Client: The target is the FAD assembly factor SdhE from Gammaproteobacteria: MHSEPETRNSKLRQLRWRCRRGMLELDILLEGFLQHGYEALDGGQRADFERLLALPDQELLEYLLGTRTSTEGSLAHVIACIRNTSVF

The starting nanobody, numbered sequentially, is: QVQLVESGGGLVRPGGSLRLSCAASGSDSIILQMGWYRQAPGKQRELVARITLSGYIEYADSVKGRFTISRDNAKNAVYLQMNSLKPEDTAVYYCNAIILGNFPKEYWGQGTQVTVSS

This is the structural model for those sequences.
Amino acid sequence: MHSEPETRNSKLRQLRWRCRRGMLELDILLEGFLQHGYEALDGGQRADFERLLALPDQELLEYLLGTRTSTEGSLAHVIACIRNTSVF
Amino acid sequence: QVQLVESGGGLVRPGGSLRLSCAASGSDSIILQMGWYRQAPGKQRELVARITLSGYIEYADSVKGRFTISRDNAKNAVYLQMNSLKPEDTAVYYCNAIILGNFPKEYWGQGTQVTVSS
């Protein structure tokens, strides 16, 4: 039984909740990233991911589908990570 | 592998109508978005209309009220009904799809010519 992972599990549960937007495209892409790509991010990149989750659904979708590009390089990097992560 | 096959282009007089069709084949993956872009000679390719899996639709301002995009998910197809056509609508129209394989990837058709002329 893991006593130390409880804080990480609480953070992941919070993130899963924030990733469930009620828009199928976003739910698929964000939940896939949380499962397969989020752990590889460093602390600054995880903070940038949370900034992305604060965006309105339509703006976030445009970034993740590639129809909008960010001029902020650190945010653009995390967007690319999401777009290049397998959802399986 | 994935192929987008367009049809329905042609020559039509101003005020006329055309219906473009595009079907995706070669993949059972989820199609996150389908749409139509156009490119007139000497100009950059521009969005005409797009429709997402969840049903969100965006039109270019220049075609609102005249064009209608629709999608048949069972056939992996997208359609563009073009009414009240104008000479400035003359362009090669390209089908576009964003398809989820292991990750989302963008695909393009070869294009179909639409010419609106007296």
């Amino acid at each position: 039984m893991h006593s130390e992972p409880e804080t990480r599990n609480s953070k992941l549960r919070q993130l899963r909740w924030r990733c469930r937007r009620g828009m199928l495209e976003l739910d698929i892409l964000l939940e896939g990233f949380l499962q397969h790509g989020y752990e590889a991010l460093d602390g600054g990149q995880r903070a940038d991911f949370e900034r992305l989750l604060a965006l309105p659904d339509q703006e976030l979708l445009e970034y993740l589908l590639g129809t909008r590009t960010s001029t902020e390089g650190s945010l653009a990097h995390v967007i690319a990570c999401i777009r290049n992560t397998s959802v399986f | 592998q994935v192929q987008l096959v367009e049809s329905g282009g042609g020559l039509v007089r101003p005020g006329g109508s055309l219906r473009l069709s595009c079907a995706a084949s070669g993949s059972d993956s989820i199609i996150l978005q389908m749409g139509w872009y156009r490119q007139a000679p000497g100009k950059q390719r521009e969005l005409v209309a797009r429709i997402t899996l969840s049903g969100y639709i965006e039109y270019a301002d220049s075609v609102k009220g005249r064009f209608t995009i629709s999608r048949d998910n069972a056939k992996n197809a997208v359609y563009l009904q073009m009414n009240s056509l104008k000479p400035e609508d003359t362009a090669v129209y390209y089908c576009n799809a964003i398809i989820l394989g292991n990750f989302p990837k963008e695909y393009w058709g070869q294009g179909t010519q639409v010419t609106v002329s007296s």

Consultant: Everything I say about binding comes from computed structures, with nothing measured.

Client: The first mutant is Y56T/K105R. The nanobody's Tyr56, in CDR2, rests against the target's Gln58, while Lys105 in CDR3 has no steady contact. What happens?

Consultant: Predicted affinity is about the same, so the parent stays. Thr56 only grazes Gln58, and Arg105 finds no partner. Nanobody Leu100 and Phe103 gain packing while Asn102 loses a backbone hydrogen bond, so the changes may cancel.

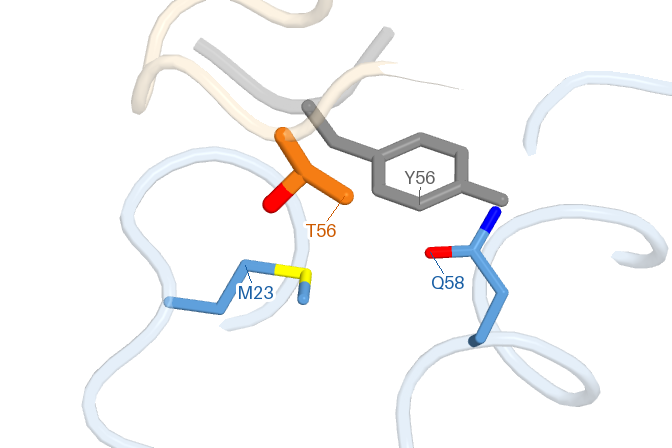
Y56T near Met23 and Gln58, with the old side chain gray, the new one orange and target residues blue. In every panel, a dashed line is a polar contact in that particular model; a bond that most other predictions lack is treated as absent in the text.

Client: What about F103S/P104D? In CDR3, Phe103 lies against the target's Asn84 and Pro104 against its Leu29.

Consultant: This mutant is predicted to bind worse, with no reliable pose. A charge beside a leucine could be costly, but the two mutations cannot be separated.

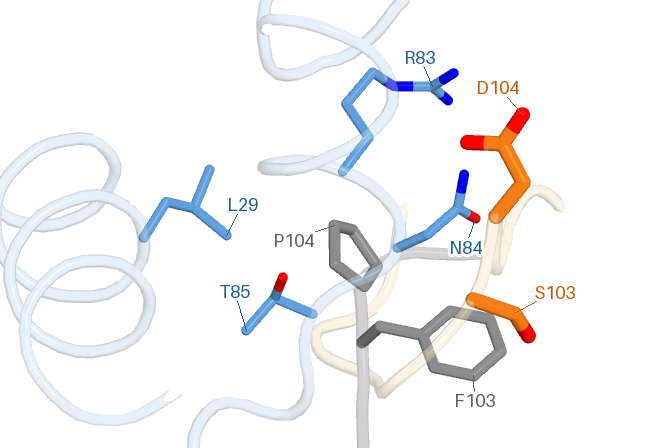
F103S/P104D overlaid on the parent's pose, near Leu29, Arg83 and Asn84.

Client: And S54N/L100V? Ser54 in CDR2 hydrogen-bonds to the target's Glu25 through backbone and side chain, and Leu100 contacts its Val87.

Consultant: Predicted affinity is far lower, and no convincing complex forms. Asparagine may fit poorly against Glu25, though this pair alone cannot assign blame.

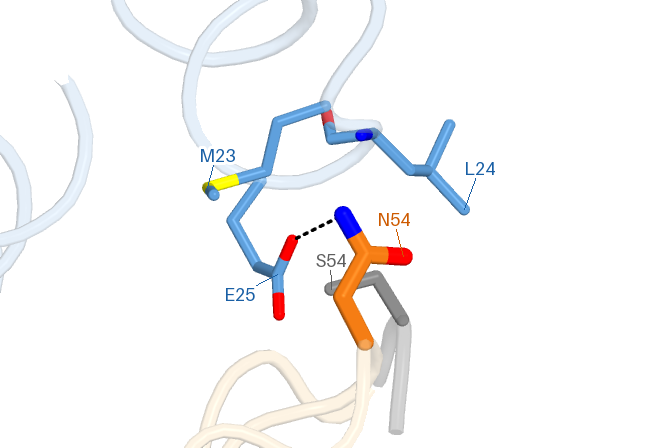
S54N beside Met23, Leu24 and Glu25.

Client: What does S54G do alone, removing one of those two links to Glu25?

Consultant: Predicted binding hardly moves, and the parent stays. Gly54 retains the backbone bond, and Leu100 picks up the target's Phe88. The serine hydroxyl seems dispensable.

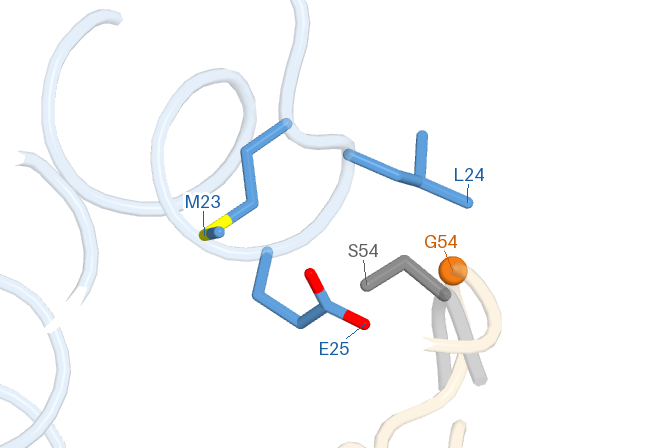
S54G beside Met23, Leu24 and Glu25.

Client: Next is T52S/F103T. Thr52 in CDR2 also hydrogen-bonds to Glu25, and Phe103 leans on Asn84.

Consultant: It is predicted to bind about as well as the parent, which remains. Ser52 keeps the bond, and Thr103 bonds to the backbone of the target's Arg83. Nanobody Leu53 loses its hold on Glu25, so gains and losses may balance.

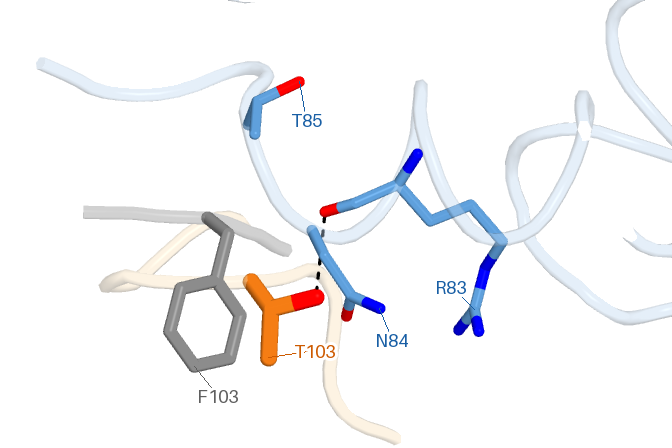
F103T near Arg83, Asn84 and Thr85.

Client: How about Y56N, replacing the ring that meets Gln58?

Consultant: There is no real change in predicted affinity, so Tyr56 stays. Asn56 scarcely reaches Gln58, suggesting that this contact contributes little.

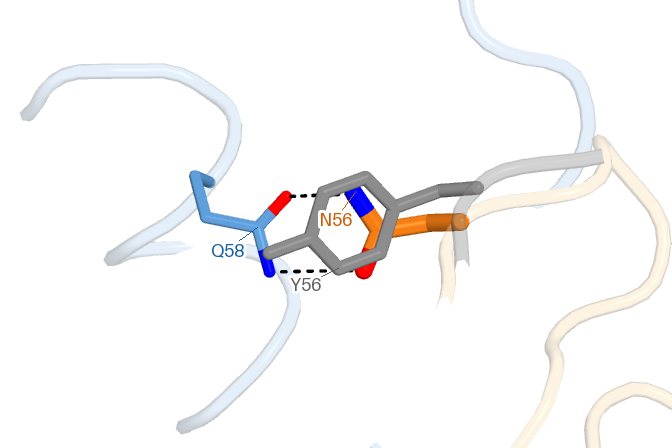
Y56N beside Gln58.

Client: Then L32S/S54K? Leu32 in CDR1 nestles against the target's Glu25 and Leu65, and Ser54 bonds to Glu25.

Consultant: The mutant is predicted to bind far worse and has no dependable pose. Lysine might seem to suit a glutamate, but it could be too long here, while serine probably gives up hydrophobic packing.

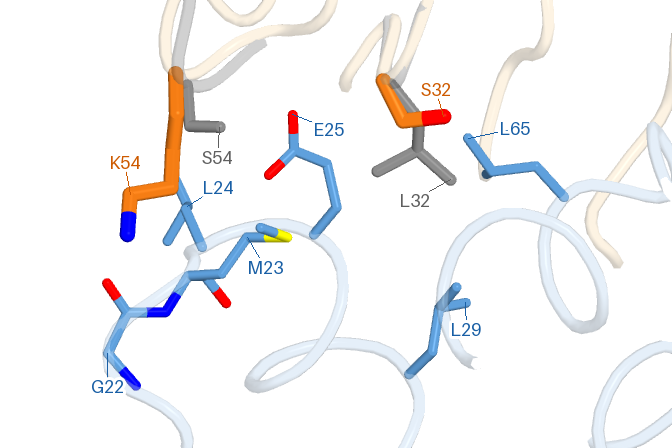
L32S/S54K overlaid on the parent's pose, near Glu25, Leu29 and Leu65.

Client: L32T/Y56W changes Leu32's contact with Glu25 and Leu65, plus Tyr56's with Gln58. How does it fare?

Consultant: Much lower affinity is predicted, with no settled placement. Position 56 has tolerated substitutions, so I suspect the loss of leucine, although tryptophan's bulk could also matter.

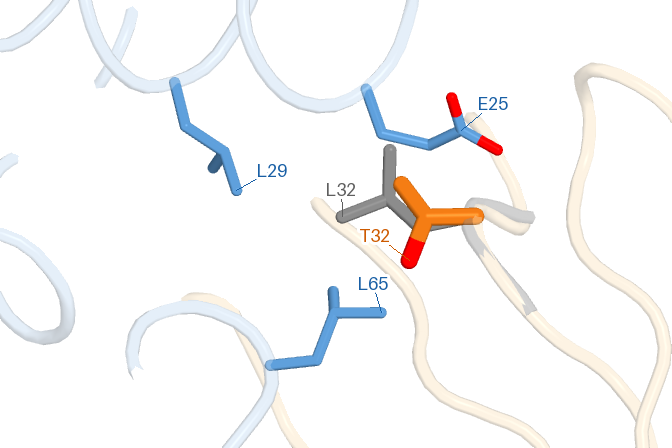
L32T overlaid on the parent's pose, near Glu25, Leu29 and Leu65.

Client: What of L32K/R50D? Besides Leu32's packing, this involves Arg50 in CDR2, which forms a salt bridge with the target's Glu62.

Consultant: It is predicted to bind far worse, and its position is uncertain. Asp50 would face a like charge, and Lys32 would bring a charge to Leu65. Either could hurt.

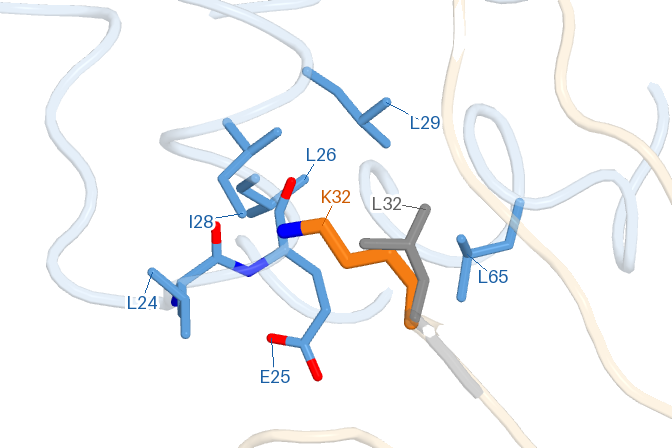
L32K overlaid on the parent's pose, near Glu25, Leu29 and Leu65.

Client: Now G101N/P104V, in CDR3. Gly101 brushes the target's Val87 and Phe88, and Pro104 sits on Leu29.

Consultant: Predicted affinity is higher, and this becomes the parent. Val104 packs against Arg83 and pairs with its backbone, while Asn101 merely skims Phe88. Nanobody Ile30 and Leu100 gain the target's Ile28 and Leu29 respectively, though Asn102 loses its backbone bond to Val87. Valine is the likelier contributor, being nonpolar yet offering the backbone NH that proline lacks.

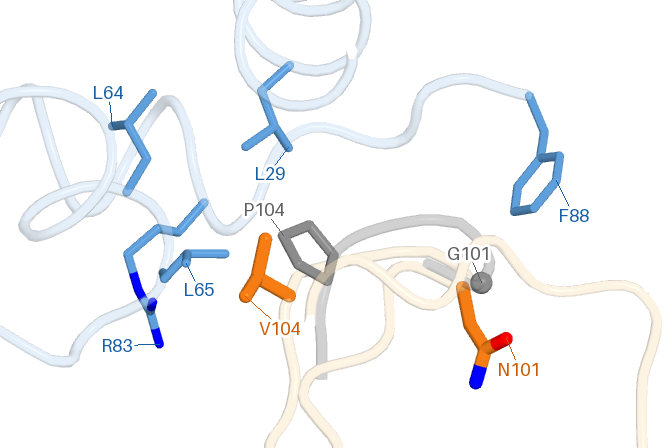
G101N/P104V near Leu29, Arg83 and Phe88.

Client: And S54D/V104H, where Ser54 holds Glu25 and Val104 holds Arg83?

Consultant: That mutant is predicted to bind much worse, without a credible pose. Aspartate probably repels Glu25, and histidine may be too bulky or polar for valine's place.

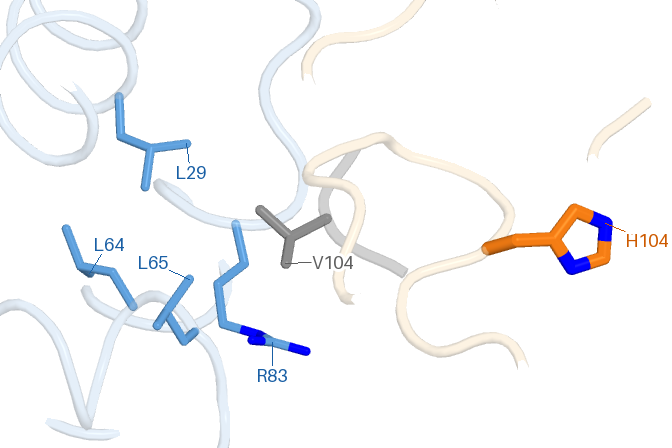
V104H overlaid on the parent's pose, near Leu29, Leu65 and Arg83.

Client: N101G/F103S restores the glycine. Asn101 just reaches Phe88, and Phe103 rests on Asn84. What is the result?

Consultant: It is predicted to bind better and is carried forward. Gly101 still grazes Phe88 and Ser103 still meets Asn84, so the contacts don't explain the gain. Ser103 is evidently acceptable, which casts suspicion on Asp104 in F103S/P104D.

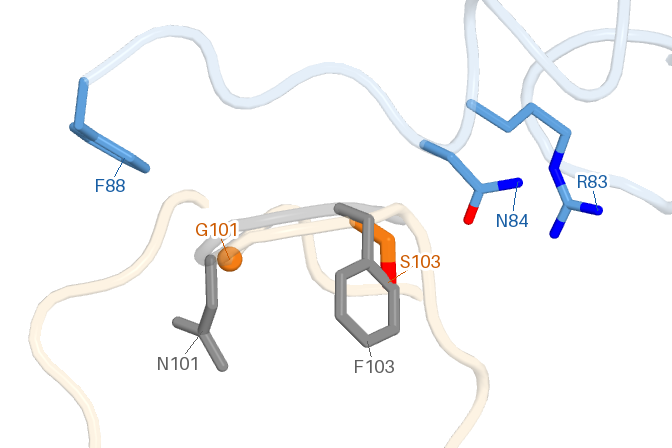
N101G/F103S near Arg83, Asn84 and Phe88.

Client: What about Y56F, taking the hydroxyl off the ring against Gln58?

Consultant: Predicted affinity holds steady, and the parent is kept. Phe56 makes the same contact, so the hydroxyl appears unimportant.

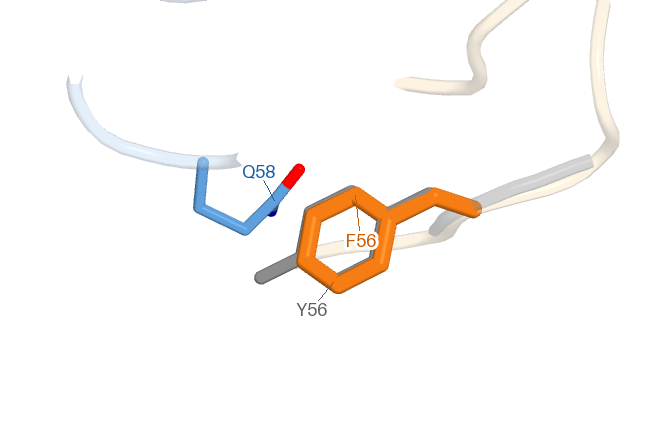
Y56F beside Gln58.

Client: And T52S/E106Q? Thr52 bonds to Glu25, while Glu106 in CDR3 has no lasting target contact.

Consultant: This one is predicted to bind worse. Ser52 preserves the bond and Gln106 stays unengaged, so the contacts offer no explanation.

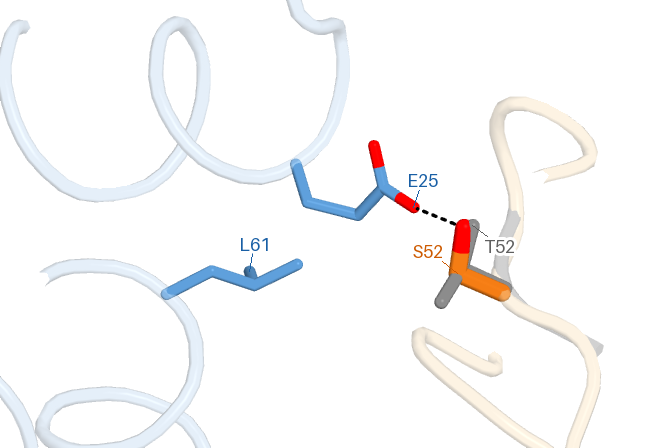
T52S near Glu25 and Leu61.

Client: Next, L100V alone. Leu100 now lies against the target's Leu29 and Val87.

Consultant: Higher affinity is predicted, making this the new parent. Val100 keeps both contacts. Gly101 gains a backbone pairing with Val87, and Asn102 bonds to the target's Ser86 through both backbone and side chain. The shorter residue probably lets CDR3 settle against the target's tail. It also points to Asn54 as the problem in S54N/L100V, though that parent differed.

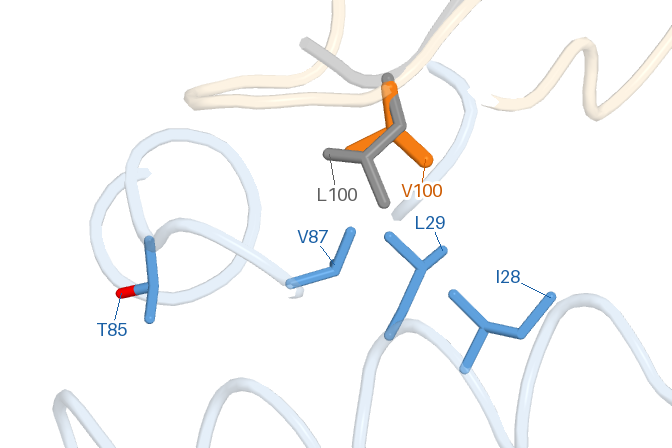
L100V near Ile28, Leu29 and Val87.

Client: How does L53Y/S54D do? Leu53 packs against the target's Leu24 and Glu25, and both it and Ser54 hydrogen-bond to Glu25.

Consultant: Predicted affinity drops sharply. Tyr53 keeps Leu24 and the backbone bond but stops packing on Glu25. Asp54 bonds to Leu24's backbone, yet places its charge near Glu25, a plausible cause of the loss.

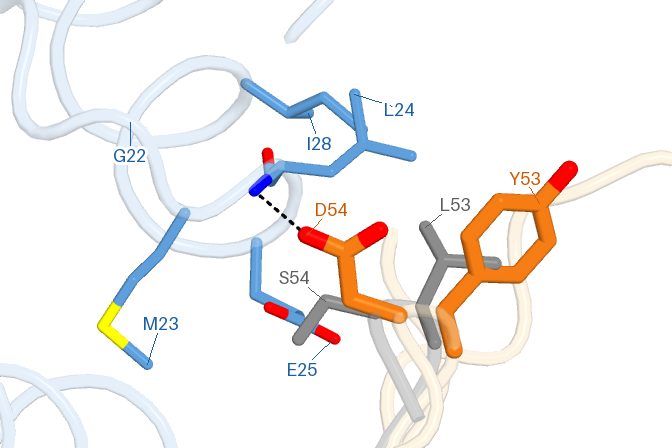
L53Y/S54D near Met23, Leu24 and Glu25.

Client: What about L53I/S54N, at those same contacts with Leu24 and Glu25?

Consultant: It is predicted to bind far worse. Ile53 retains the packing but loses its backbone bond, and Asn54 keeps only its backbone bond. Since glycine at 54 managed without the hydroxyl, crowding or a disturbed loop shape seems more likely to blame.

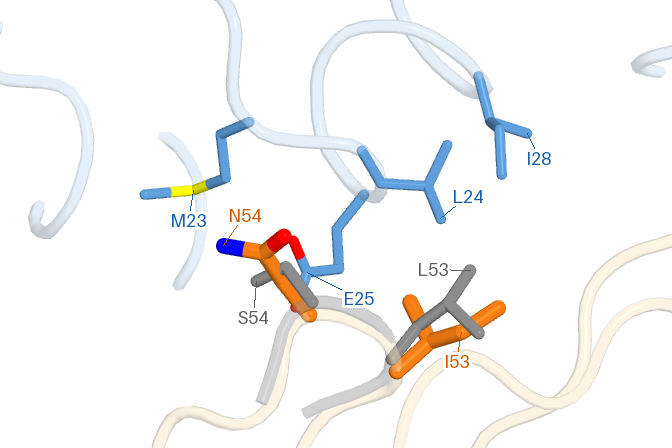
L53I/S54N near Met23, Leu24 and Glu25.

Client: Then G101H/V104Q? Gly101 pairs with Val87's backbone, and Val104 pairs with and packs against Arg83.

Consultant: Predicted affinity is much lower. Both backbone pairings survive, His101 adds contacts with Ser86 and Phe88, and Gln104 adds hydrogen bonds to the target's Leu64 and Arg83. Asn102 loses its side-chain bond to Ser86, but the contacts hardly explain so large a fall. Burying polar groups may cost more than the new bonds repay.

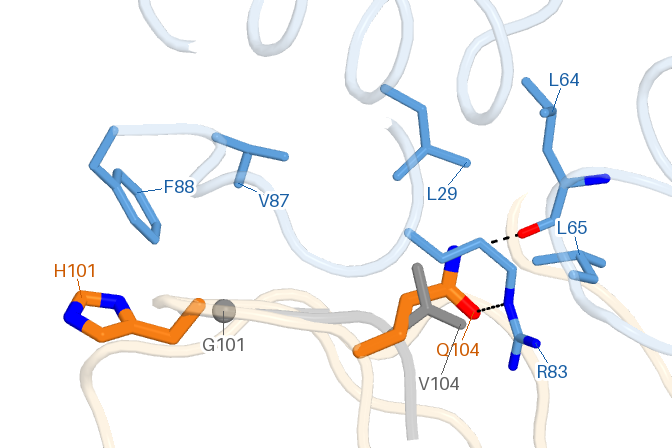
G101H/V104Q near Leu64, Arg83, Val87 and Phe88.

Client: And K105R alone, where Lys105 has no steady partner?

Consultant: Predicted binding is essentially unchanged, so the parent stands. Arg105 likewise makes no stable contact.

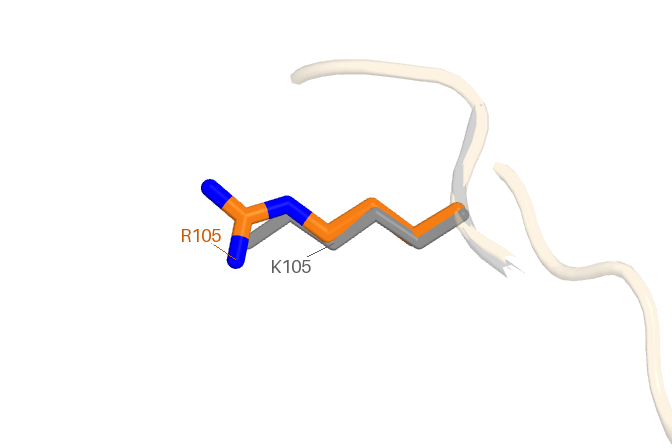
K105R, with no target residue close enough to draw.

Client: Which design is best overall?

Consultant: The one carrying L100V/F103S/P104V, which has a confidently modelled interface and is predicted to bind far better than the start: QVQLVESGGGLVRPGGSLRLSCAASGSDSIILQMGWYRQAPGKQRELVARITLSGYIEYADSVKGRFTISRDNAKNAVYLQMNSLKPEDTAVYYCNAIIVGNSVKEYWGQGTQVTVSS

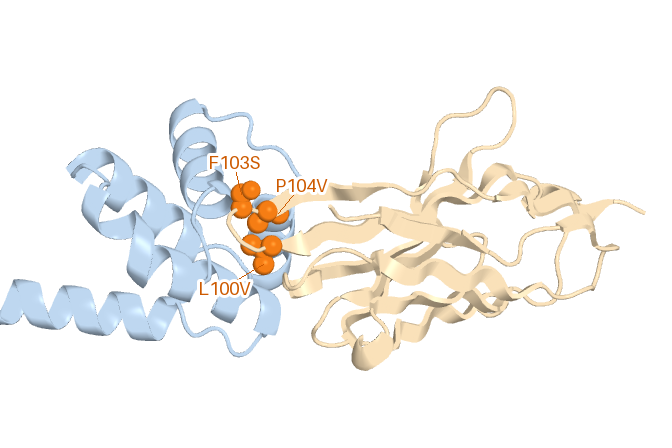
The final complex, with the target pale blue, the nanobody pale orange and changed side chains as orange spheres.

Client: So what does this target want from a binder?

Consultant: The predictions favor a compact CDR2 around the target's Glu25, with hydrogen bonds from Thr52, Leu53's backbone and a small residue at 54, either serine or glycine. They also favor hydrophobic side chains on the target's helices: nanobody Ile30 on Ile28, Leu53 on Leu24, Leu32 on Leu29 and Leu65, and Ile98 on Leu65.

In CDR3, they favor valine at 100 and 104, with small Gly101 and Ser103 around Asn102, and backbone pairing to the target's Arg83, Ser86 and Val87. Position 56 accepts several side chains, and 105 takes lysine or arginine.

They disfavor polar replacements for Leu32, larger or acidic residues at 54, and charged or bulky polar residues at 104. Those warnings all come from paired mutations, so each position's share of the blame is an inference.